# Side-chain replacements in an antibody Fv designed against the ATP synthase epsilon chain

Target, the ATP synthase epsilon chain: MSALKVELVAADRKVWEGEAASVSARSIDGELGILPGHTPLLGVLVTGDVRIHTGGGTETVTIDSGFLSVDHDRVVIVADNVDAASLTSAQTA

Starting Fv, with VH and VL each numbered sequentially: VH: EVQLVQSGAEVKKPGESLKISCKGSGYTFTSYLIAWVRQMPGKGLEWMGMIYPGSSDIRYSPSFQGQVTISADKSITTAYLQWSSLKASDTAMYYCARQDRSRGLAADYWGQGTLVTVSS VL: DIVMTQTPLSSPVTLGQPASISCRSSQSGLSELWLKLFSWLQQRPGQPPRLLIYKGSDRFSGVPDRFSGSGAGTDFTLKISRVEAEDVGVYYCMQLGPRSSTFGGGTKVEIK

In silico complex, binder last:
Amino acid sequence: MSALKVELVAADRKVWEGEAASVSARSIDGELGILPGHTPLLGVLVTGDVRIHTGGGTETVTIDSGFLSVDHDRVVIVADNVDAASLTSAQTA
Amino acid sequence: EVQLVQSGAEVKKPGESLKISCKGSGYTFTSYLIAWVRQMPGKGLEWMGMIYPGSSDIRYSPSFQGQVTISADKSITTAYLQWSSLKASDTAMYYCARQDRSRGLAADYWGQGTLVTVSS
Amino acid sequence: DIVMTQTPLSSPVTLGQPASISCRSSQSGLSELWLKLFSWLQQRPGQPPRLLIYKGSDRFSGVPDRFSGSGAGTDFTLKISRVEAEDVGVYYCMQLGPRSSTFGGGTKVEIK
Repeated sequence: MSALKVELVAADRKVWEGEAASVSARSIDGELGILPGHTPLLGVLVTGDVRIHTGGGTETVTIDSGFLSVDHDRVVIVADNVDAASLTSAQTA
Repeated sequence: EVQLVQSGAEVKKPGESLKISCKGSGYTFTSYLIAWVRQMPGKGLEWMGMIYPGSSDIRYSPSFQGQVTISADKSITTAYLQWSSLKASDTAMYYCARQDRSRGLAADYWGQGTLVTVSS
Repeated sequence: DIVMTQTPLSSPVTLGQPASISCRSSQSGLSELWLKLFSWLQQRPGQPPRLLIYKGSDRFSGVPDRFSGSGAGTDFTLKISRVEAEDVGVYYCMQLGPRSSTFGGGTKVEIK
């Protein structure tokens, strides 16, 4: 598959899900970019933007801290203090 | 072999400052985070916070935010935990542990512990 | 913050018999990632803790196969198939979280 299946979770509920061409985020080791075919990774995210590049455009969300897991093109992001309103605003722009 | 060696036991009075250390060896110090864990006498383990020495990213448990300072000196592969003003309730065993969160290794190697006693 | 509720608080066991320790996380719904972030530790009397199980079920190097871990949803279990004298100590579950990490309250395993 040439797409990622992405899931973003805040607190204890799913906030966003969909398919994406790529995901970028700021990790503790610098900028992290995920494309389809990426090897398995469990990344530690710091304060910054998560960018999800979809067919409809780029969804941008600001997080405080989190984890990013990628395995077999499935990306799961668990984050603290996710601003879900930013996702809605980015989609409508 | 991976080792974490902590500084020796401390006996202090309330109001004094203290900085304890955790020296890592046998691995690339900047590639793993160091977590600090408190164990009060007869009690369980409490995660205090961590530092990634390579990036100097530091995070604290909400319970310890503003209560301690975590730091590291990567030139001597040493992490630190410090108090500006100790309280009697700070009496505890303090451990450092190495973590590799990207591999799910929550605490694969532990220091021997530093006993801190705070009493008048 | 994540709360880890561990049961039982004390588990006296006859040598050679099994022991089972449970841990429940206050996080819910996302068992796939939470399992990858879940561990069990052992603390023998007078010693620092040591890692037993990580990623929910993977035994750390040097851990005997009588220890096994499992999890579903927010419920995680450590089993010791045949308790030996060296297994005496306190067992802690640990959950890595986005901002911080959390230990369970501990389960004391002792020989009766």

All structures and outcomes described here came from computational prediction, and none was measured.

## VH CDR-H2 and VL CDR-L1

The first step, VH S55D in CDR-H2, was predicted to weaken binding. The serine had made no consistent contact with the target, and with aspartate the Fv could not be placed reliably, so the contacts did not explain the result. One possibility is that the new carboxylate was unwelcome near the acidic target residue D29. The starting design was retained.

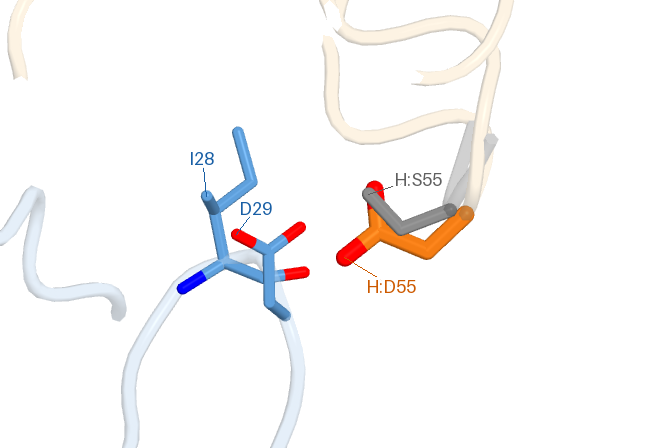
VH S55D overlaid on the earlier design's pose near target I28 and D29, with the old side chain in gray, the new one in orange and target residues in blue. Dashes in these pictures mark polar contacts in a single prediction; some don't hold up in repeat predictions, and the text doesn't count them.

VL E32D, in CDR-L1, left predicted binding essentially unchanged. The glutamate had formed a salt bridge with R74 on a target strand, and aspartate formed one as well. The pairing appeared to tolerate an acid shorter by one methylene, perhaps because the long arginine side chain could adjust to it. The replacement was not carried forward.

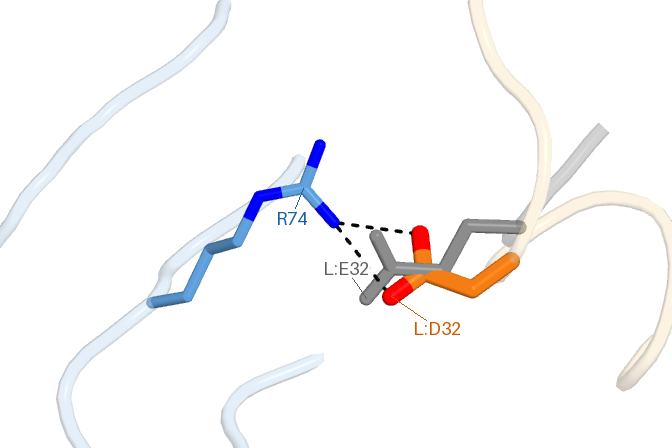
VL E32D beside target R74.

With VL L37V, in the same loop, the Fv was expected to be a weaker binder. Leucine had rested against target L42 and F67, hydrophobic residues on the strands, whereas the valine variant yielded no dependable model of the complex. Valine is also nonpolar, but it is shorter and branches closer to the backbone, so it may have failed to reach this patch. Leucine stayed.

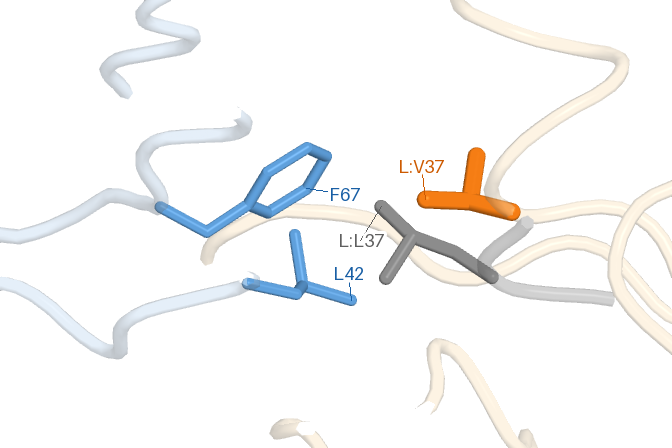
VL L37V with target L42 and F67.

The next step, VH R59W in CDR-H2, gave a poorer predicted binder. In the starting design the arginine only grazed target S65, and the tryptophan variant had no well-defined binding position. So light a contact offered little explanation, although a rigid, bulky ring may have been a poor substitute for a flexible, charged side chain here. The starting design remained the best design so far.

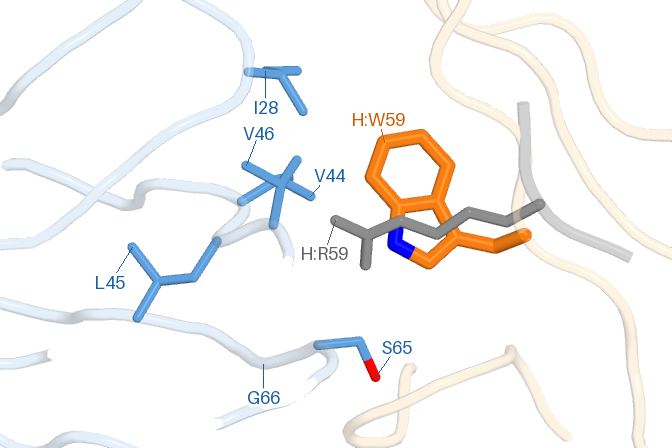
VH R59W among target I28, V44, L45, V46, S65 and G66.

## The VH loops around target I28, D29 and F67

VH R101K, in CDR-H3, was predicted to strengthen binding and became the best design so far. Lysine lay against target F67, as arginine had, and preserved the positive charge. The differences appeared in the other chain: VL P98 gained contact with target G66 and F67 while leaving A79, and VL L33 lost contact with target V76. The slimmer lysine may have let the Fv settle differently against the strands, but these exchanges did not clearly account for the improvement.

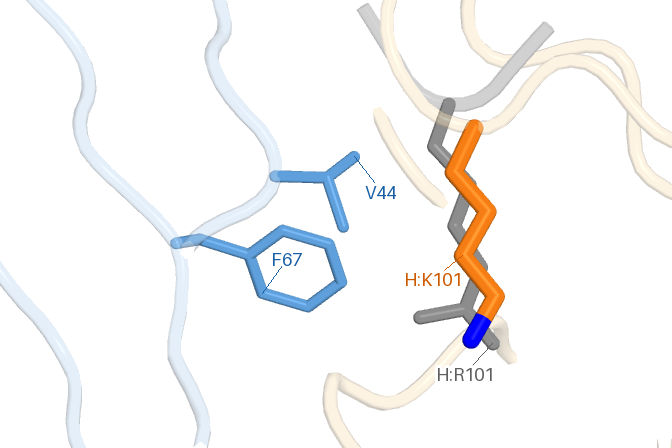
VH R101K next to target V44 and F67.

Adding VH D57Y, in CDR-H2, produced what was expected to be a much stronger binder. Aspartate had found no lasting partner, whereas tyrosine packed against I28 and V46 in the target's loops. An aromatic ring can cover such aliphatic side chains without the cost of burying a charge, which probably contributed to the gain.

Neighboring residues also engaged the target loop. VH Y52 came against target D29, VH S55 formed a hydrogen bond to the backbone of target I28, and VH K101 exchanged its contact with target F67 for a salt bridge with D29. Elsewhere, VL L30 lost its packing against target V9 and V76. The design carrying both VH R101K and VH D57Y became the best design so far.

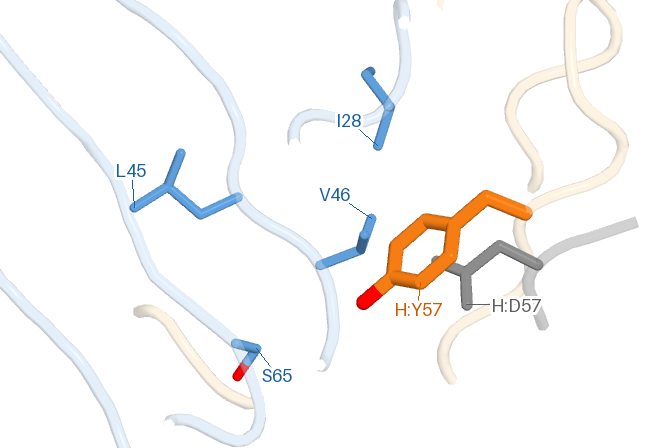
VH D57Y with target I28, L45, V46 and S65.

## The VL loops along the target strands

VL L30V, in CDR-L1, was predicted to weaken binding greatly. Leucine had only brushed target V9, and valine made a new contact with target V76. However, VL S28 and G29 lost their main-chain hydrogen bonds with target A11, and VL S28 also lost its bond to the backbone of target D12. A β-branched residue may have distorted this stretch of the loop, with the added nonpolar contact failing to compensate for the lost backbone pairing. The replacement was discarded.

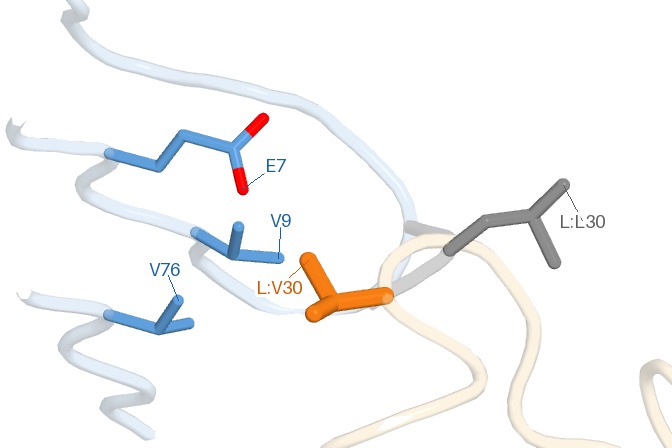
VL L30V near target E7, V9 and V76.

A much poorer predicted binder resulted from VL P98E in CDR-L3. Proline had sat against target A79 and D80 while its backbone hydrogen-bonded to target S65. Glutamate touched and hydrogen-bonded to target S65 but no longer covered A79 or D80. The Fv shifted on the target, and the bonds from VL S28 and G29 to the target A11–D12 backbone disappeared. Proline's compact, rigid ring probably helped to position the Fv, and an acid may also have been unfavorable near target D80. Proline was kept.

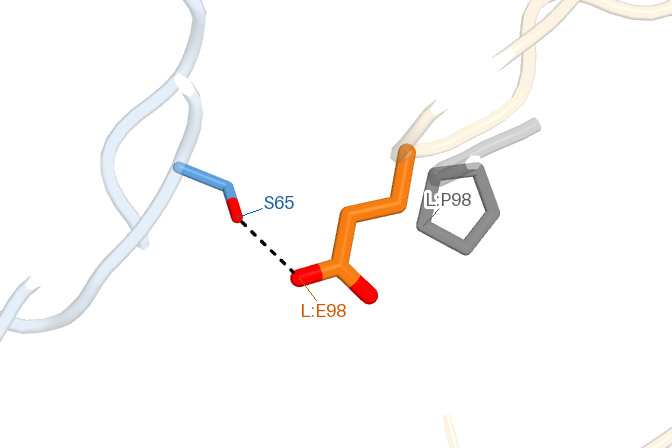
VL P98E and target S65, with the old binder overlaid on the new pose.

After VL L33I, in CDR-L1, the Fv was expected to bind about as well as before. Leucine had contacted target F67, S69, V76 and V78, and isoleucine retained all but F67. New packing arose between VL L96 and target F67, VL W34 and target A11, and VL S28 and target D12. Losses included the salt bridge from VH R59 to target D64, the backbone bond from VL G29 to target A11, and the contact of VL E32 with target V76. These changes apparently balanced, suggesting that either isomer suited this largely nonpolar surface. The best design so far kept its leucine.

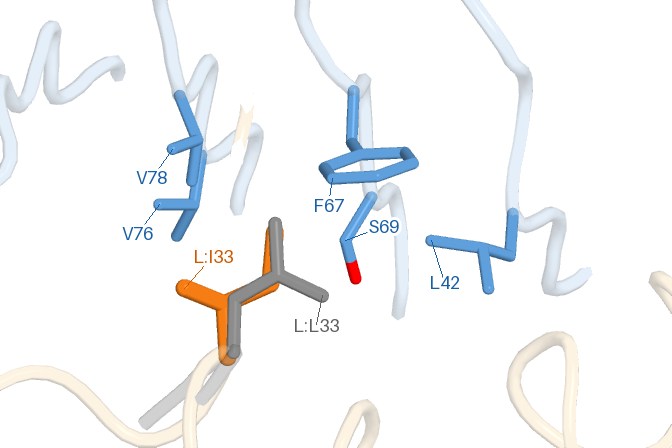
VL L33I against target L42, F67, S69, V76 and V78.

The VL S28D replacement was predicted to weaken binding and was not adopted. Serine had paired with target A11 through the main chain and had also hydrogen-bonded to the backbone of target D12. Aspartate made only glancing contact with that acidic residue. Along the loop, VL G29 lost its bond to target A11, while VL S31 and E32 came away from target V9 and V76, respectively. Repulsion between the two aspartates plausibly loosened this part of CDR-L1.

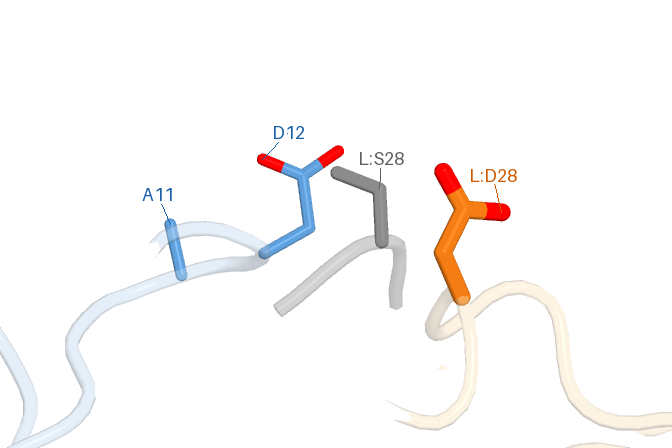
VL S28D beside target A11 and D12.

## VH CDR-H2 and VL CDR-L3

VH R59Y was expected to make the Fv a weaker binder. In the best design so far, unlike the starting design, this arginine formed a salt bridge with target D64. Tyrosine could not supply the charge and found no stable contact. CDR-H3 also loosened, as VH K101 lost its salt bridge with target D29 and VH L105 left target V44 and F67. New contacts from VL S28 to target A11, and from VL L30 to target D12 and R13, apparently did not make up the difference. Arginine was retained.

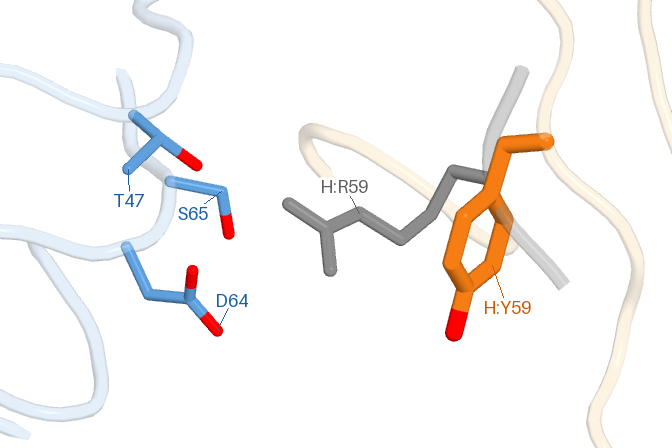
VH R59Y near target T47, D64 and S65.

Removing the same side chain, through VH R59G, also gave a poorer predicted binder. Glycine lost the salt bridge with target D64 and had no persistent contact of its own. VL P98 gained packing against target S65 and G66, but VL S28 and G29 released the target A11–D12 backbone. Because the smallest residue was disfavored too, crowding alone was unlikely to explain the results with aromatic rings at this position. The variant was set aside.

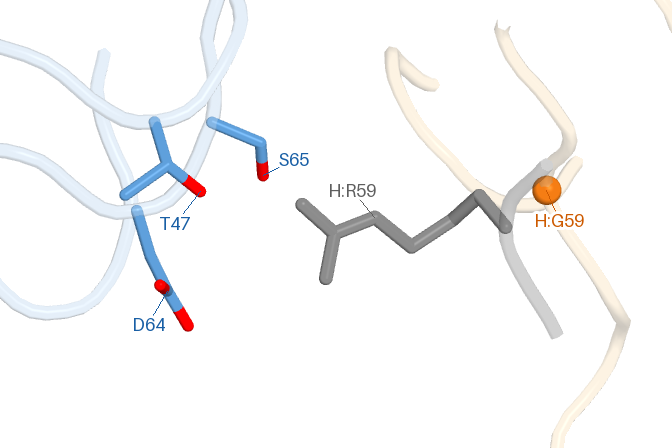
VH R59G with target T47, D64 and S65.

VH R59H was predicted to weaken binding sharply and was likewise dropped. Histidine, which is shorter than arginine and mostly uncharged at neutral pH, neither paired with target D64 nor held another contact. As with tyrosine, VH K101 parted from target D29 and VH L105 from target V44 and F67, while VL S28 gained a bond to target A11 and VL L30 met target V9 and D12. Taken together, the replacements suggested a preference for arginine's reach and charge, although the contacts did not show why histidine fared especially badly.

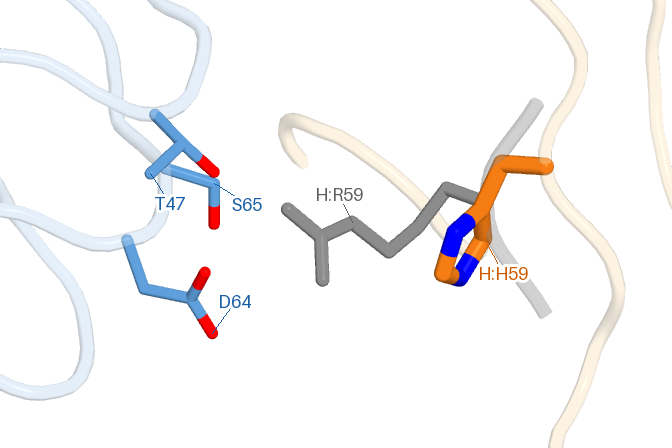
VH R59H alongside target T47, D64 and S65.

With VH Y57R, the Fv was expected to be a much weaker binder. Arginine still lay against target I28 and V46, as tyrosine had, but it brought a positive charge close to target R26. The hydrogen bond from VH S55 to target I28, the salt bridge from VH R59 to target D64 and the main-chain bond from VL S28 to target A11 were lost. Charge repulsion was a likely cause. Since aspartate had also been inferior here, the site seemed to favor a neutral ring over either charge, and tyrosine remained.

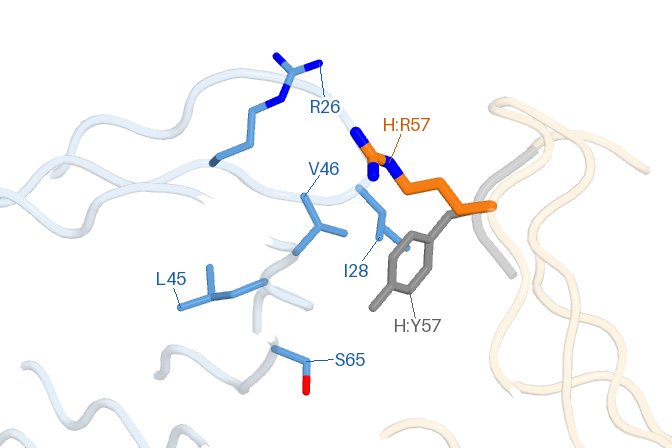
VH Y57R among target R26, I28, L45, V46 and S65.

VL L96P, in CDR-L3, yielded a far poorer predicted binder. Leucine had made only marginal contact with target F67, and proline had no regular partner. The Fv nevertheless moved, losing the salt bridge from VH R59 to target D64 and the bonds from VL S28 to target A11 and D12. The effect was probably indirect: proline restricts the backbone and lacks an amide hydrogen, so it may have reshaped the loop. This replacement was not carried forward.

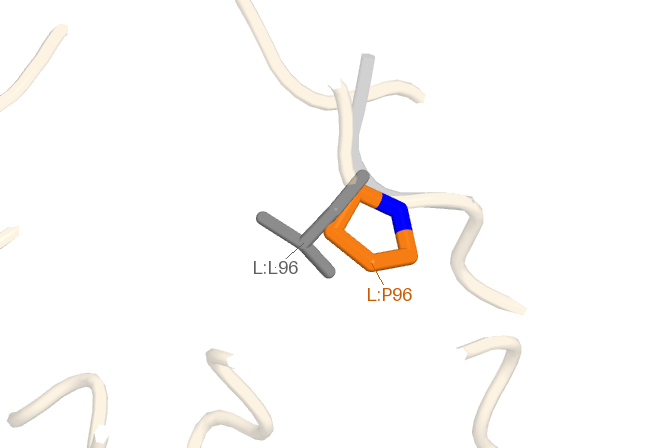
VL L96P with the old binder overlaid on the new pose and no target residue near enough to be drawn.

## The interface as a whole

The best design overall carried VH D57Y and VH R101K, with VL unchanged. It was expected to be a much stronger binder than the starting Fv, and its interface was predicted with confidence.

Final sequence: VH: EVQLVQSGAEVKKPGESLKISCKGSGYTFTSYLIAWVRQMPGKGLEWMGMIYPGSSYIRYSPSFQGQVTISADKSITTAYLQWSSLKASDTAMYYCARQDKSRGLAADYWGQGTLVTVSS VL: DIVMTQTPLSSPVTLGQPASISCRSSQSGLSELWLKLFSWLQQRPGQPPRLLIYKGSDRFSGVPDRFSGSGAGTDFTLKISRVEAEDVGVYYCMQLGPRSSTFGGGTKVEIK

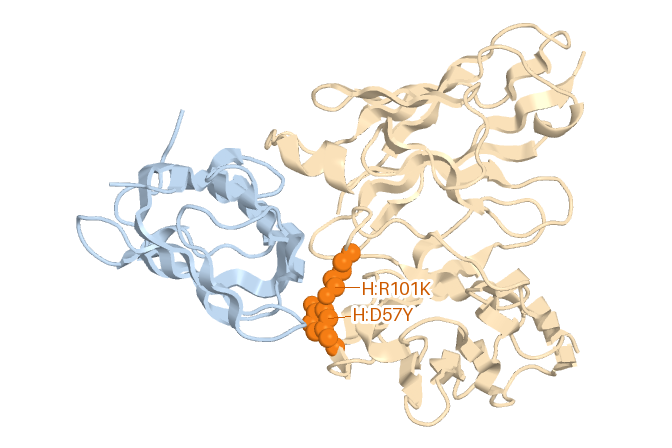
The whole final complex, with the target in pale blue, the Fv in pale orange and the side chains introduced by VH D57Y and R101K as orange spheres.

On the VH side, the predictions favored a neutral aromatic residue at position 57 to cover target I28 and V46, the change that brought the largest predicted gain. VH Y52 and S55 supported it with hydrogen bonds to the target I28–D29 loop. Long, positively charged side chains were preferred opposite the target's acids, with arginine at VH 59 facing D64 and lysine, in preference to arginine, at VH 101 facing D29. VH L105 added nonpolar contact with target V44 and F67, although it was never varied.

On the VL side, the predictions favored hydrophobic residues at positions 33, 34 and 37 over the target surface formed by L42, F67, V76 and V78. Leucine or isoleucine served at VL 33, whereas VL 37 did better with leucine than with valine. Either acid at VL 32 paired with target R74. VL S28 and G29 held the target A11–D12 backbone, with leucine preferred beside them at VL 30, and VL P98 sat against target A79 and D80 next to an untested salt bridge from VL R99 to D80.

The predictions disfavored acids at VH 55, VL 28 and VL 98, either charge at VH 57, and every replacement tried for VH R59. They also argued against valine at VL 30 and proline at VL 96, positions that had little direct contact with the target but appeared to maintain the loop shapes on which other contacts depended.